The target is a MerR-like DNA binding protein from Shinella, possibly just one domain of it.

Target sequence: MANPSPPSGGCFTVPAWWTKPTFNLSEVSQFLGMPISTVSYWLTLARAAGLEVGDHSGNRTSYSCHTVFALSLLAKLRIRRVRINADVVVAAFGFAGLPGPRPVPCNGDWVVFDDDASLTVPAWLCWTAVRAWATKTHGTAHA

Starting nanobody, numbered sequentially: DVQLVESGGGLVQPGGSLRLSCAASESIYGILKIAWYRQGPGEQRELVAVISVAGRTTYADSVKGRFTISRDNAKNMVYLLMSNLRPEDTAVYYCNRLDDRPWGQGTQVTVSS

The two are predicted to dock like this:
């Protein structure tokens, strides 16, 4: 996949289905390329910090693209061997706009400080990957 | 580019209290750690308190038990509540991302009778 330049000074258009709970944990884990146990642990940290993630219906939990985007940021850090603790999880979810109404990233990357260094996560690439993947399920490119 | 602007400084008597505010121009949810620093006359800038995005705090020994750092991520605010102030707390106080630049103008705190 090519590395397109992020929009200058603008924001991505958020599909109407972005916050709709759609995907189970297995589908999310498969998309992220992360073990189910790893993704489940990150969600546990988020919930322990007071974030309401996932829609519980009966014995099933569904996740929105909004949540999957936050998890994709963590996946990028994990690949770089960054320790994923509760602070990193909360920061990723907050950057992704959870729990607030803040839209998904407009421009630029998420910068994470890890002791002596800053790490850059290509947030716009993560977002577009989630959107492309989720479009296969929602079946349309309309907002 | 997040800008952090300090306010709430002033003149206060020893033993008094003061609350400093740090207003961010953008969301601070993505900022892992935010800190208050201070610089007294002729001194080097020193770290006073740190708060993580999840609410974990650490304090310099000189202020432990007297100062409280807090953050309101939804309102993009960070605070420093200073109690039992002493003349040696006189300094310009700065709010910033941990070890990040550039620095703001700061807010002057003067503890004097």
């Amino acid at each position: 996949m090519a590395n397109p330049s992020p929009p200058s000074g603008g924001c991505f258009t958020v599909p109407a289905w972005w916050t709709k709970p759609t995907f189970n944990l297995s589908e999310v884990s498969q998309f992220l390329g992360m073990p189910i146990s790893t993704v489940s642990y990150w969600l546990t940290l988020a919930r322990a910090a007071g974030l309401e993630v996932g829609d519980h219906s009966g014995n099933r939990t569904s996740y929105s693209c909004h949540t999957v985007f936050a998890l994709s940021l963590l996946a990028k850090l994990r690949i770089r061997r960054v320790r994923i603790n509760a602070d990193v999880v909360v920061a990723a979810f907050g950057f992704a706009g959870l729990p607030g109404p803040r839209p998904v990233p407009c421009n630029g990357d998420w910068v994470v400080f890890d002791d002596d260094a800053s790490l850059t996560v290509p947030a716009w690439l993560c977002w577009t990957a989630v959107r492309a993947w989720a479009t296969k399920t929602h079946g349309t490119a309309h907002a | 580019d997040v800008q952090l602007v300090e306010s709430g400084g002033g003149l206060v008597q020893p033993g008094g209290s003061l609350r400093l505010s740090c207003a961010a121009s953008e969301s601070i949810y993505g900022i892992l750690k935010i800190a208050w620093y201070r610089q007294g006359p002729g001194e080097q800038r020193e770290l006073v308190a740190v708060i993580s995005v999840a609410g974990r705090t650490t304090y310099a020994d000189s202020v432990k038990g007297r100062f409280t750092i807090s953050r309101d991520n939804a309102k993009n605010m960070v605070y420093l509540l200073m109690s039992n102030l002493r003349p040696e707390d006189t300094a310009v106080y700065y709010c910033n991302r941990l070890d990040d630049r550039p620095w703001g103008q700061g807010t002057q705190v003067t503890v004097s009778s």

The binder's CDR2 sits on a target helix: S52 and A54 hydrogen-bond to D87, while V53 rests against D87, V90 and A91. In CDR1, Y29 meets the target's G94 and P99, L32 meets D87, and G30's backbone hydrogen-bonds to W110. CDR3's R97 leans on the target's F113. All structures and binding outcomes here are computed, not measured. Each candidate makes substitutions in the incumbent, the best binder so far.

## Candidate 1

Problem: G30's backbone bonds to the target's W110, G55 grazes D87, and S27 has no steady partner. What does S27A/G30I/G55P do?

Solution: It is predicted to weaken binding sharply, with no reliable pose to show which substitution matters.

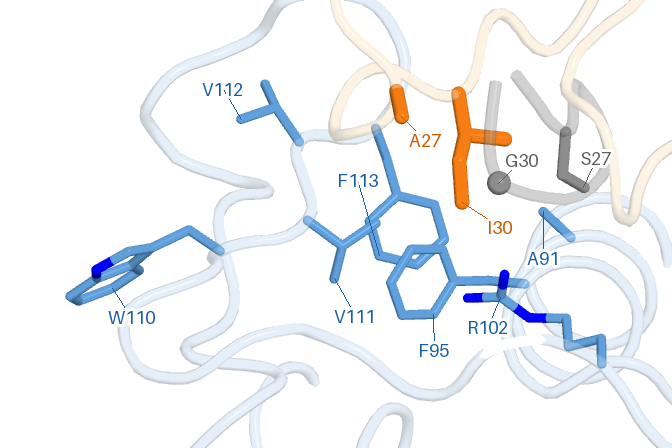
G30I and S27A near the target's F95 and W110, with old side chains gray, new ones orange and target residues blue. Only one of the repeated predictions is pictured each time, with dashes for its possible hydrogen bonds; the text goes by what most predictions agree on, which may be fewer bonds.

## Candidate 2

Problem: Y29 rests on the target's G94 and P99, and L32 on D87. How does Y29R/L32R fare?

Solution: This is a far poorer predicted binder, with no clear placement. Long, charged arginines may fit badly where hydrophobic side chains packed.

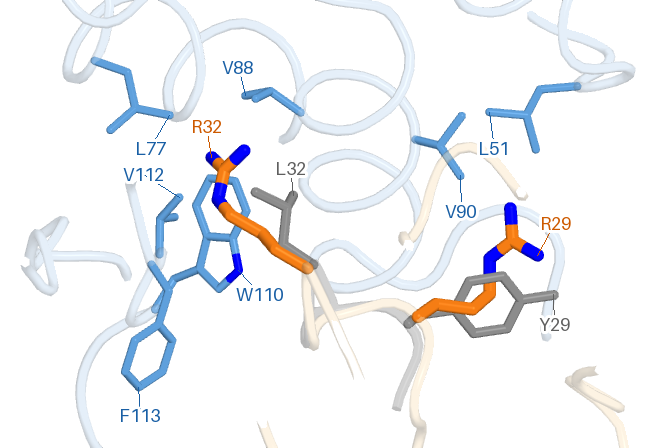
Y29R/L32R, overlaid on the earlier pose, with the target's V88, V90 and W110.

## Candidate 3

Problem: G30 bonds to the target's W110, V53 lies against the helix, and D100 makes no lasting contact. What about G30T/V53S/D100R?

Solution: Predicted binding strengthens, giving a new incumbent in a shifted pose. T30 packs against the target's F95 and F113 and hydrogen-bonds to the backbones of V112 and D114. S53 bonds to D87's backbone, and R100 forms a salt bridge with D114. The binder's L32 gains a backbone bond to D114, and R97 now meets D115, though D1 also nears that like charge. The new polar pairings probably help, but their shares cannot be separated.

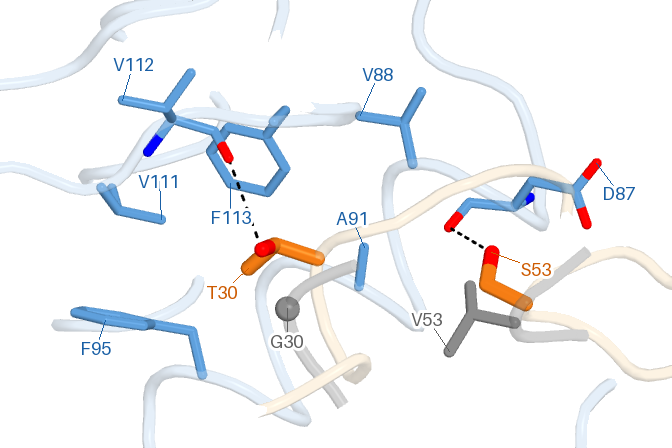
G30T and V53S beside the target's D87, F95, V112 and F113.

## Candidate 4

Problem: A54 nestles against the target's A86 and D87, bonding to D87 through its backbone, while R56 brushes A86. Does A54D/R56K help?

Solution: The pair is predicted to destabilize the complex. D54 still packs, and the binder's K33 gains a salt bridge to D87, but positions 52 and 54 lose their hydrogen bonds to it. Placing one aspartate beside another may be the cost.

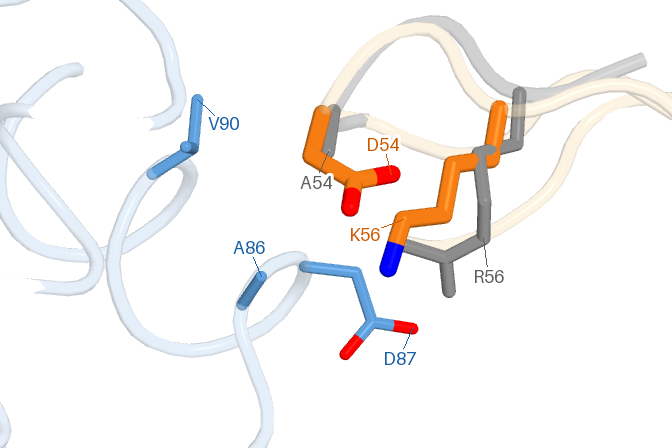
A54D/R56K beside the target's A86, D87 and V90.

## Candidate 5

Problem: L32 touches the target's D87, V88 and D114, and S53 bonds to D87's backbone. What follows from L32H/S53I?

Solution: Predicted binding weakens greatly, and the pose becomes uncertain. Isoleucine lacks serine's hydroxyl, and histidine may fit leucine's space poorly.

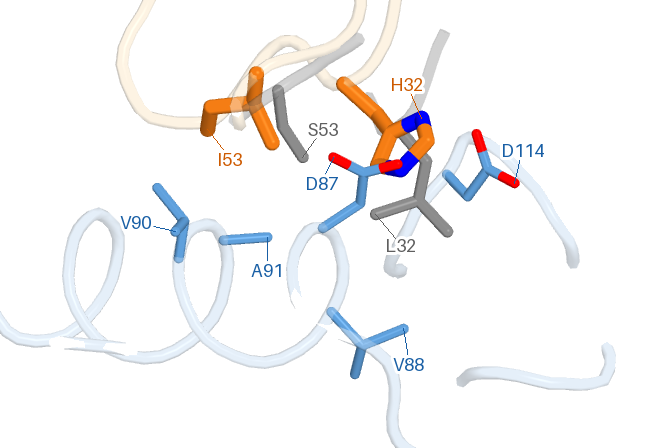
L32H/S53I near the target's D87, V88 and D114.

## Candidate 6

Problem: R97 and R100 form salt bridges with the target's D115 and D114, respectively. What does R97A/R100K change?

Solution: Predicted binding is about level, so the incumbent stays. Neither new residue holds a contact, but the binder's R101 now pairs with D115, perhaps compensating.

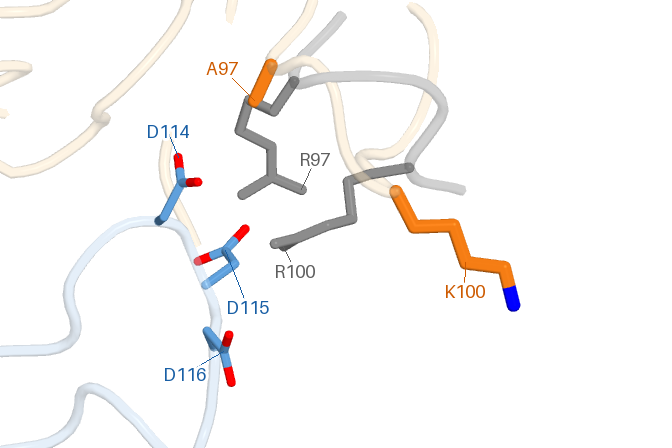
R97A/R100K near the target's D114, D115 and D116.

## Candidate 7

Problem: S53 and A54 both hydrogen-bond to the target's D87, while D99 has no steady partner. How does S53T/A54G/D99N compare?

Solution: It is a much poorer predicted binder, without a dependable pose. Threonine's extra methyl may crowd the helix, or glycine may give up useful packing.

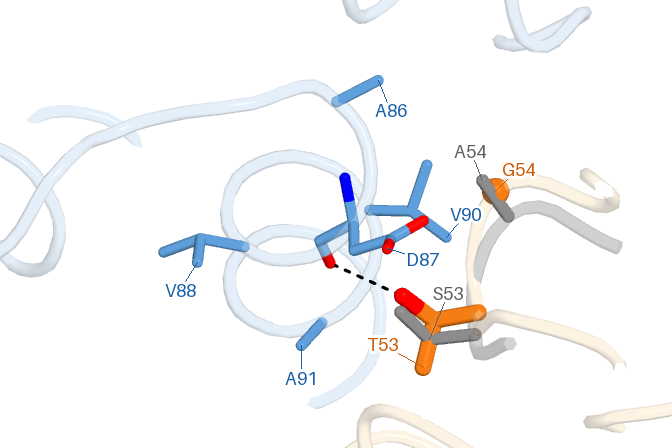
S53T and A54G beside the target's A86, D87 and V90.

## Candidate 8

Problem: I31 and L32 both lie against the target's D114, with L32 also reaching D87 and V88. What comes of I31T/L32Y?

Solution: The complex is predicted to be strongly destabilized, and no convincing pose emerges. Tyrosine may be too bulky, though I31T could also contribute.

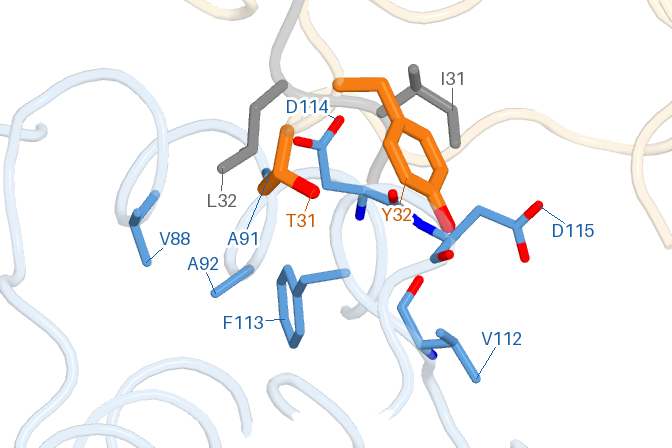
I31T/L32Y, overlaid on the earlier pose, near the target's V88, F113 and D114.

## Candidate 9

Problem: Y29 rests on the target's G94, while S27 skims R102 and R56 skims A86. What does S27P/Y29E/R56P do?

Solution: It is predicted to weaken binding severely, leaving the placement unresolved. The prolines could distort the loops, or glutamate could suit the nonpolar contact poorly.

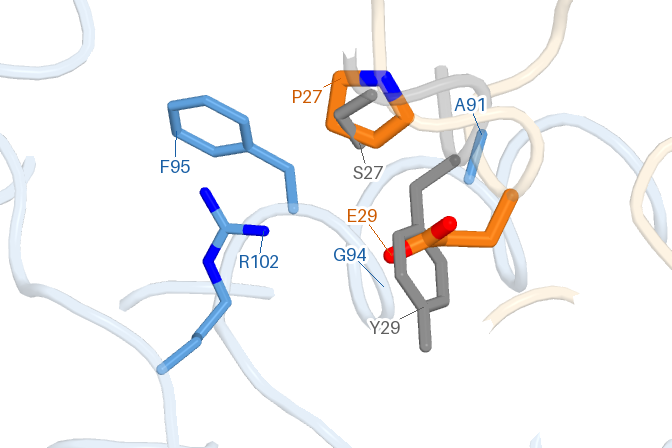
S27P and Y29E, overlaid on the earlier pose, near the target's G94, F95 and R102.

## Candidate 10

Problem: Y29 sits against the target's G94, and G55 has no lasting contact. How does Y29V/G55L fare?

Solution: This better predicted binder becomes the incumbent. V29 keeps the G94 contact and L55 adds none, so the contacts leave the gain unexplained.

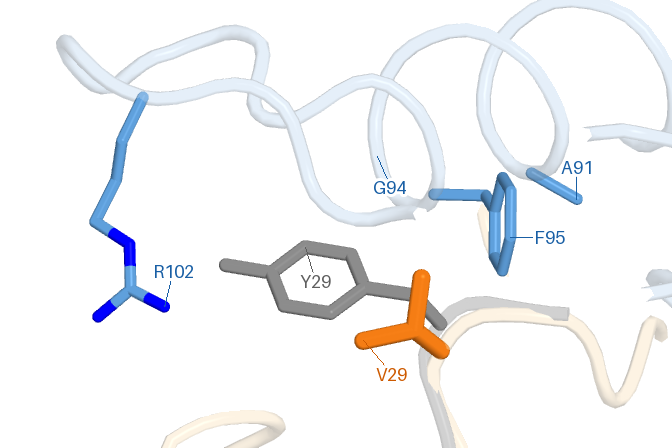
Y29V beside the target's G94 and F95.

## Candidate 11

Problem: T30 packs against the target's F95 and F113 and bonds to V112 and D114, while S52 bonds to D87. What about T30N/S52Q?

Solution: Predicted binding drops steeply, with no trustworthy pose. Both amides can hydrogen-bond, but they may reach too far to replace short hydroxyl side chains.

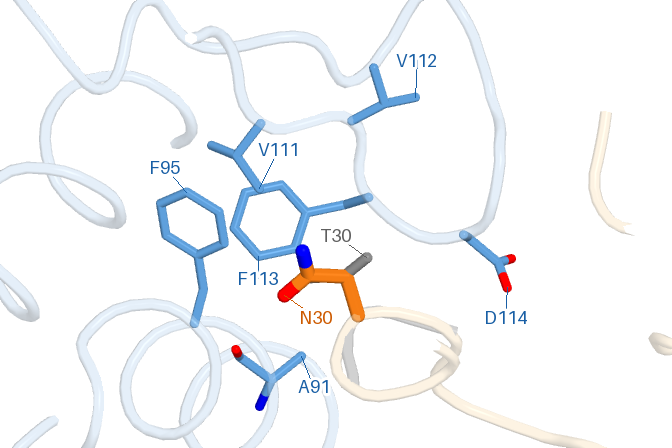
T30N, overlaid on the earlier pose, near the target's F95, V112 and F113.

## Candidate 12

Problem: Neither T58 in CDR2 nor L98 in CDR3 steadily touches the target. Does T58E/L98R matter?

Solution: It is predicted to stabilize the complex and becomes the incumbent. E58 makes no steady contact, and R98 only grazes the target's D114 and D116. Attraction to that acidic loop is a plausible reason.

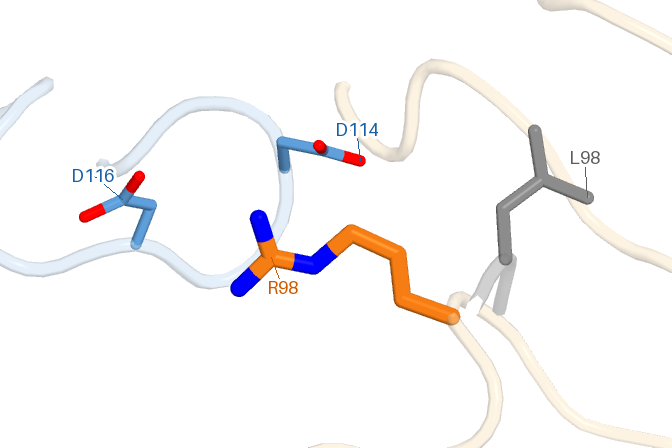
L98R near the target's D114 and D116.

## Candidate 13

Problem: A54 meets the target's A86, D87 and V90, with a backbone bond to D87, and R98 skirts the acidic loop. What does A54P/R98I bring?

Solution: The result is a far poorer predicted binder with an uncertain pose. Proline has no backbone NH to donate and isoleucine has no charge, so either could hurt.

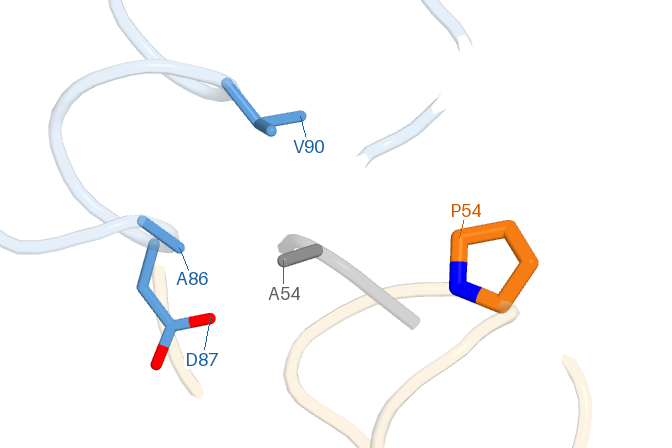
A54P, overlaid on the earlier pose, beside the target's A86, D87 and V90.

## Candidate 14

Problem: T30 touches the target's F95, V111 and F113 and bonds to V112 and D114, while R98 brushes D114 and D116. How does T30F/R98L compare?

Solution: Binding is predicted to weaken greatly. F30 keeps F95 and makes a backbone bond to W110, but loses threonine's other contacts. L98 has no steady partner, and the binder's I31 and R100 lose contacts with the acidic loop. The large ring probably pushes CDR1 out of position, and the lost charge may add to the cost.

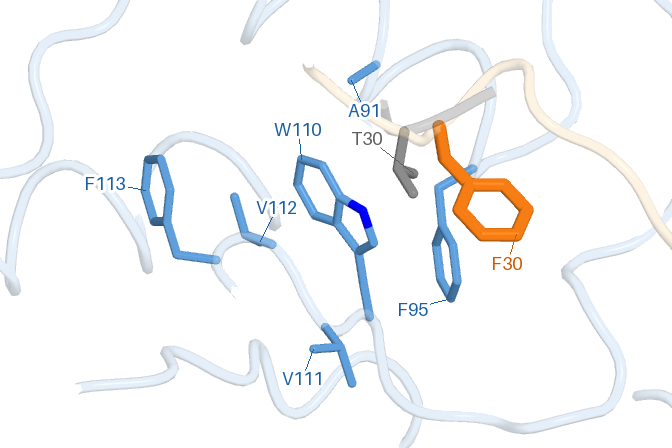
T30F among the target's F95, W110, V112 and F113.

## Candidate 15

Problem: V29 rests on the target's G94 and F95, K33 grazes D87 and D114, and S53 bonds to D87's backbone. What does V29L/K33I/S53D do?

Solution: It is predicted to destabilize the complex heavily, with no credible pose. Removing a positive charge and adding a negative one near D87 may cause repulsion.

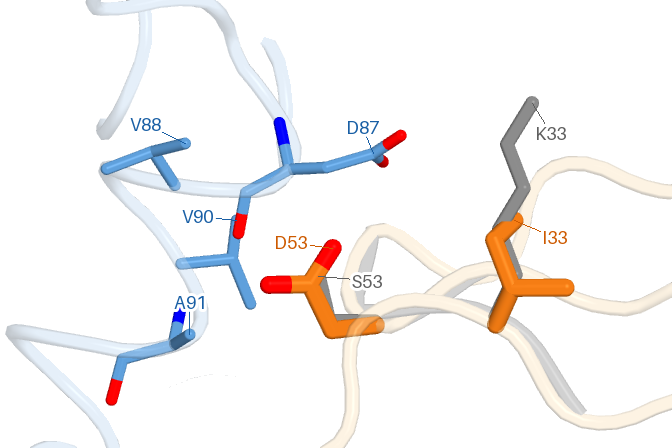
K33I and S53D, overlaid on the earlier pose, near the target's D87 and V88.

## What the target wants

Candidate 12 is the overall best. Carrying Y29V/G30T/V53S/G55L/T58E/L98R/D100R, it is a far better predicted binder than the start, with a confidently modelled interface.

Final sequence: DVQLVESGGGLVQPGGSLRLSCAASESIVTILKIAWYRQGPGEQRELVAVISSALRTEYADSVKGRFTISRDNAKNMVYLLMSNLRPEDTAVYYCNRRDRRPWGQGTQVTVSS

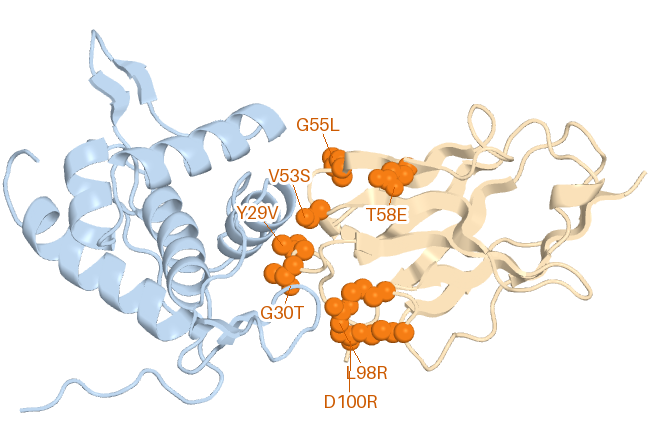
The final complex, with the target pale blue, the binder pale orange and side chains that differ from the start as orange spheres.

Substitutions always came in groups, so preferences at single positions are inferences. In CDR1, the predictions favor threonine at 30, which packs against the target's F95 and F113 while bonding to the backbone of V112. Around it they favor the aliphatic V29, I31 and L32. In CDR2, they favor the small S52, S53 and A54, whose hydrogen bonds converge on the target's D87. In CDR3, they favor arginines facing the acidic loop from D114 to D116, although the exact pairing seems flexible.

The predictions argue against bulky rings at binder positions 30 and 32, charge at 29, acidic residues at 53 or 54, and glycine or proline at 54.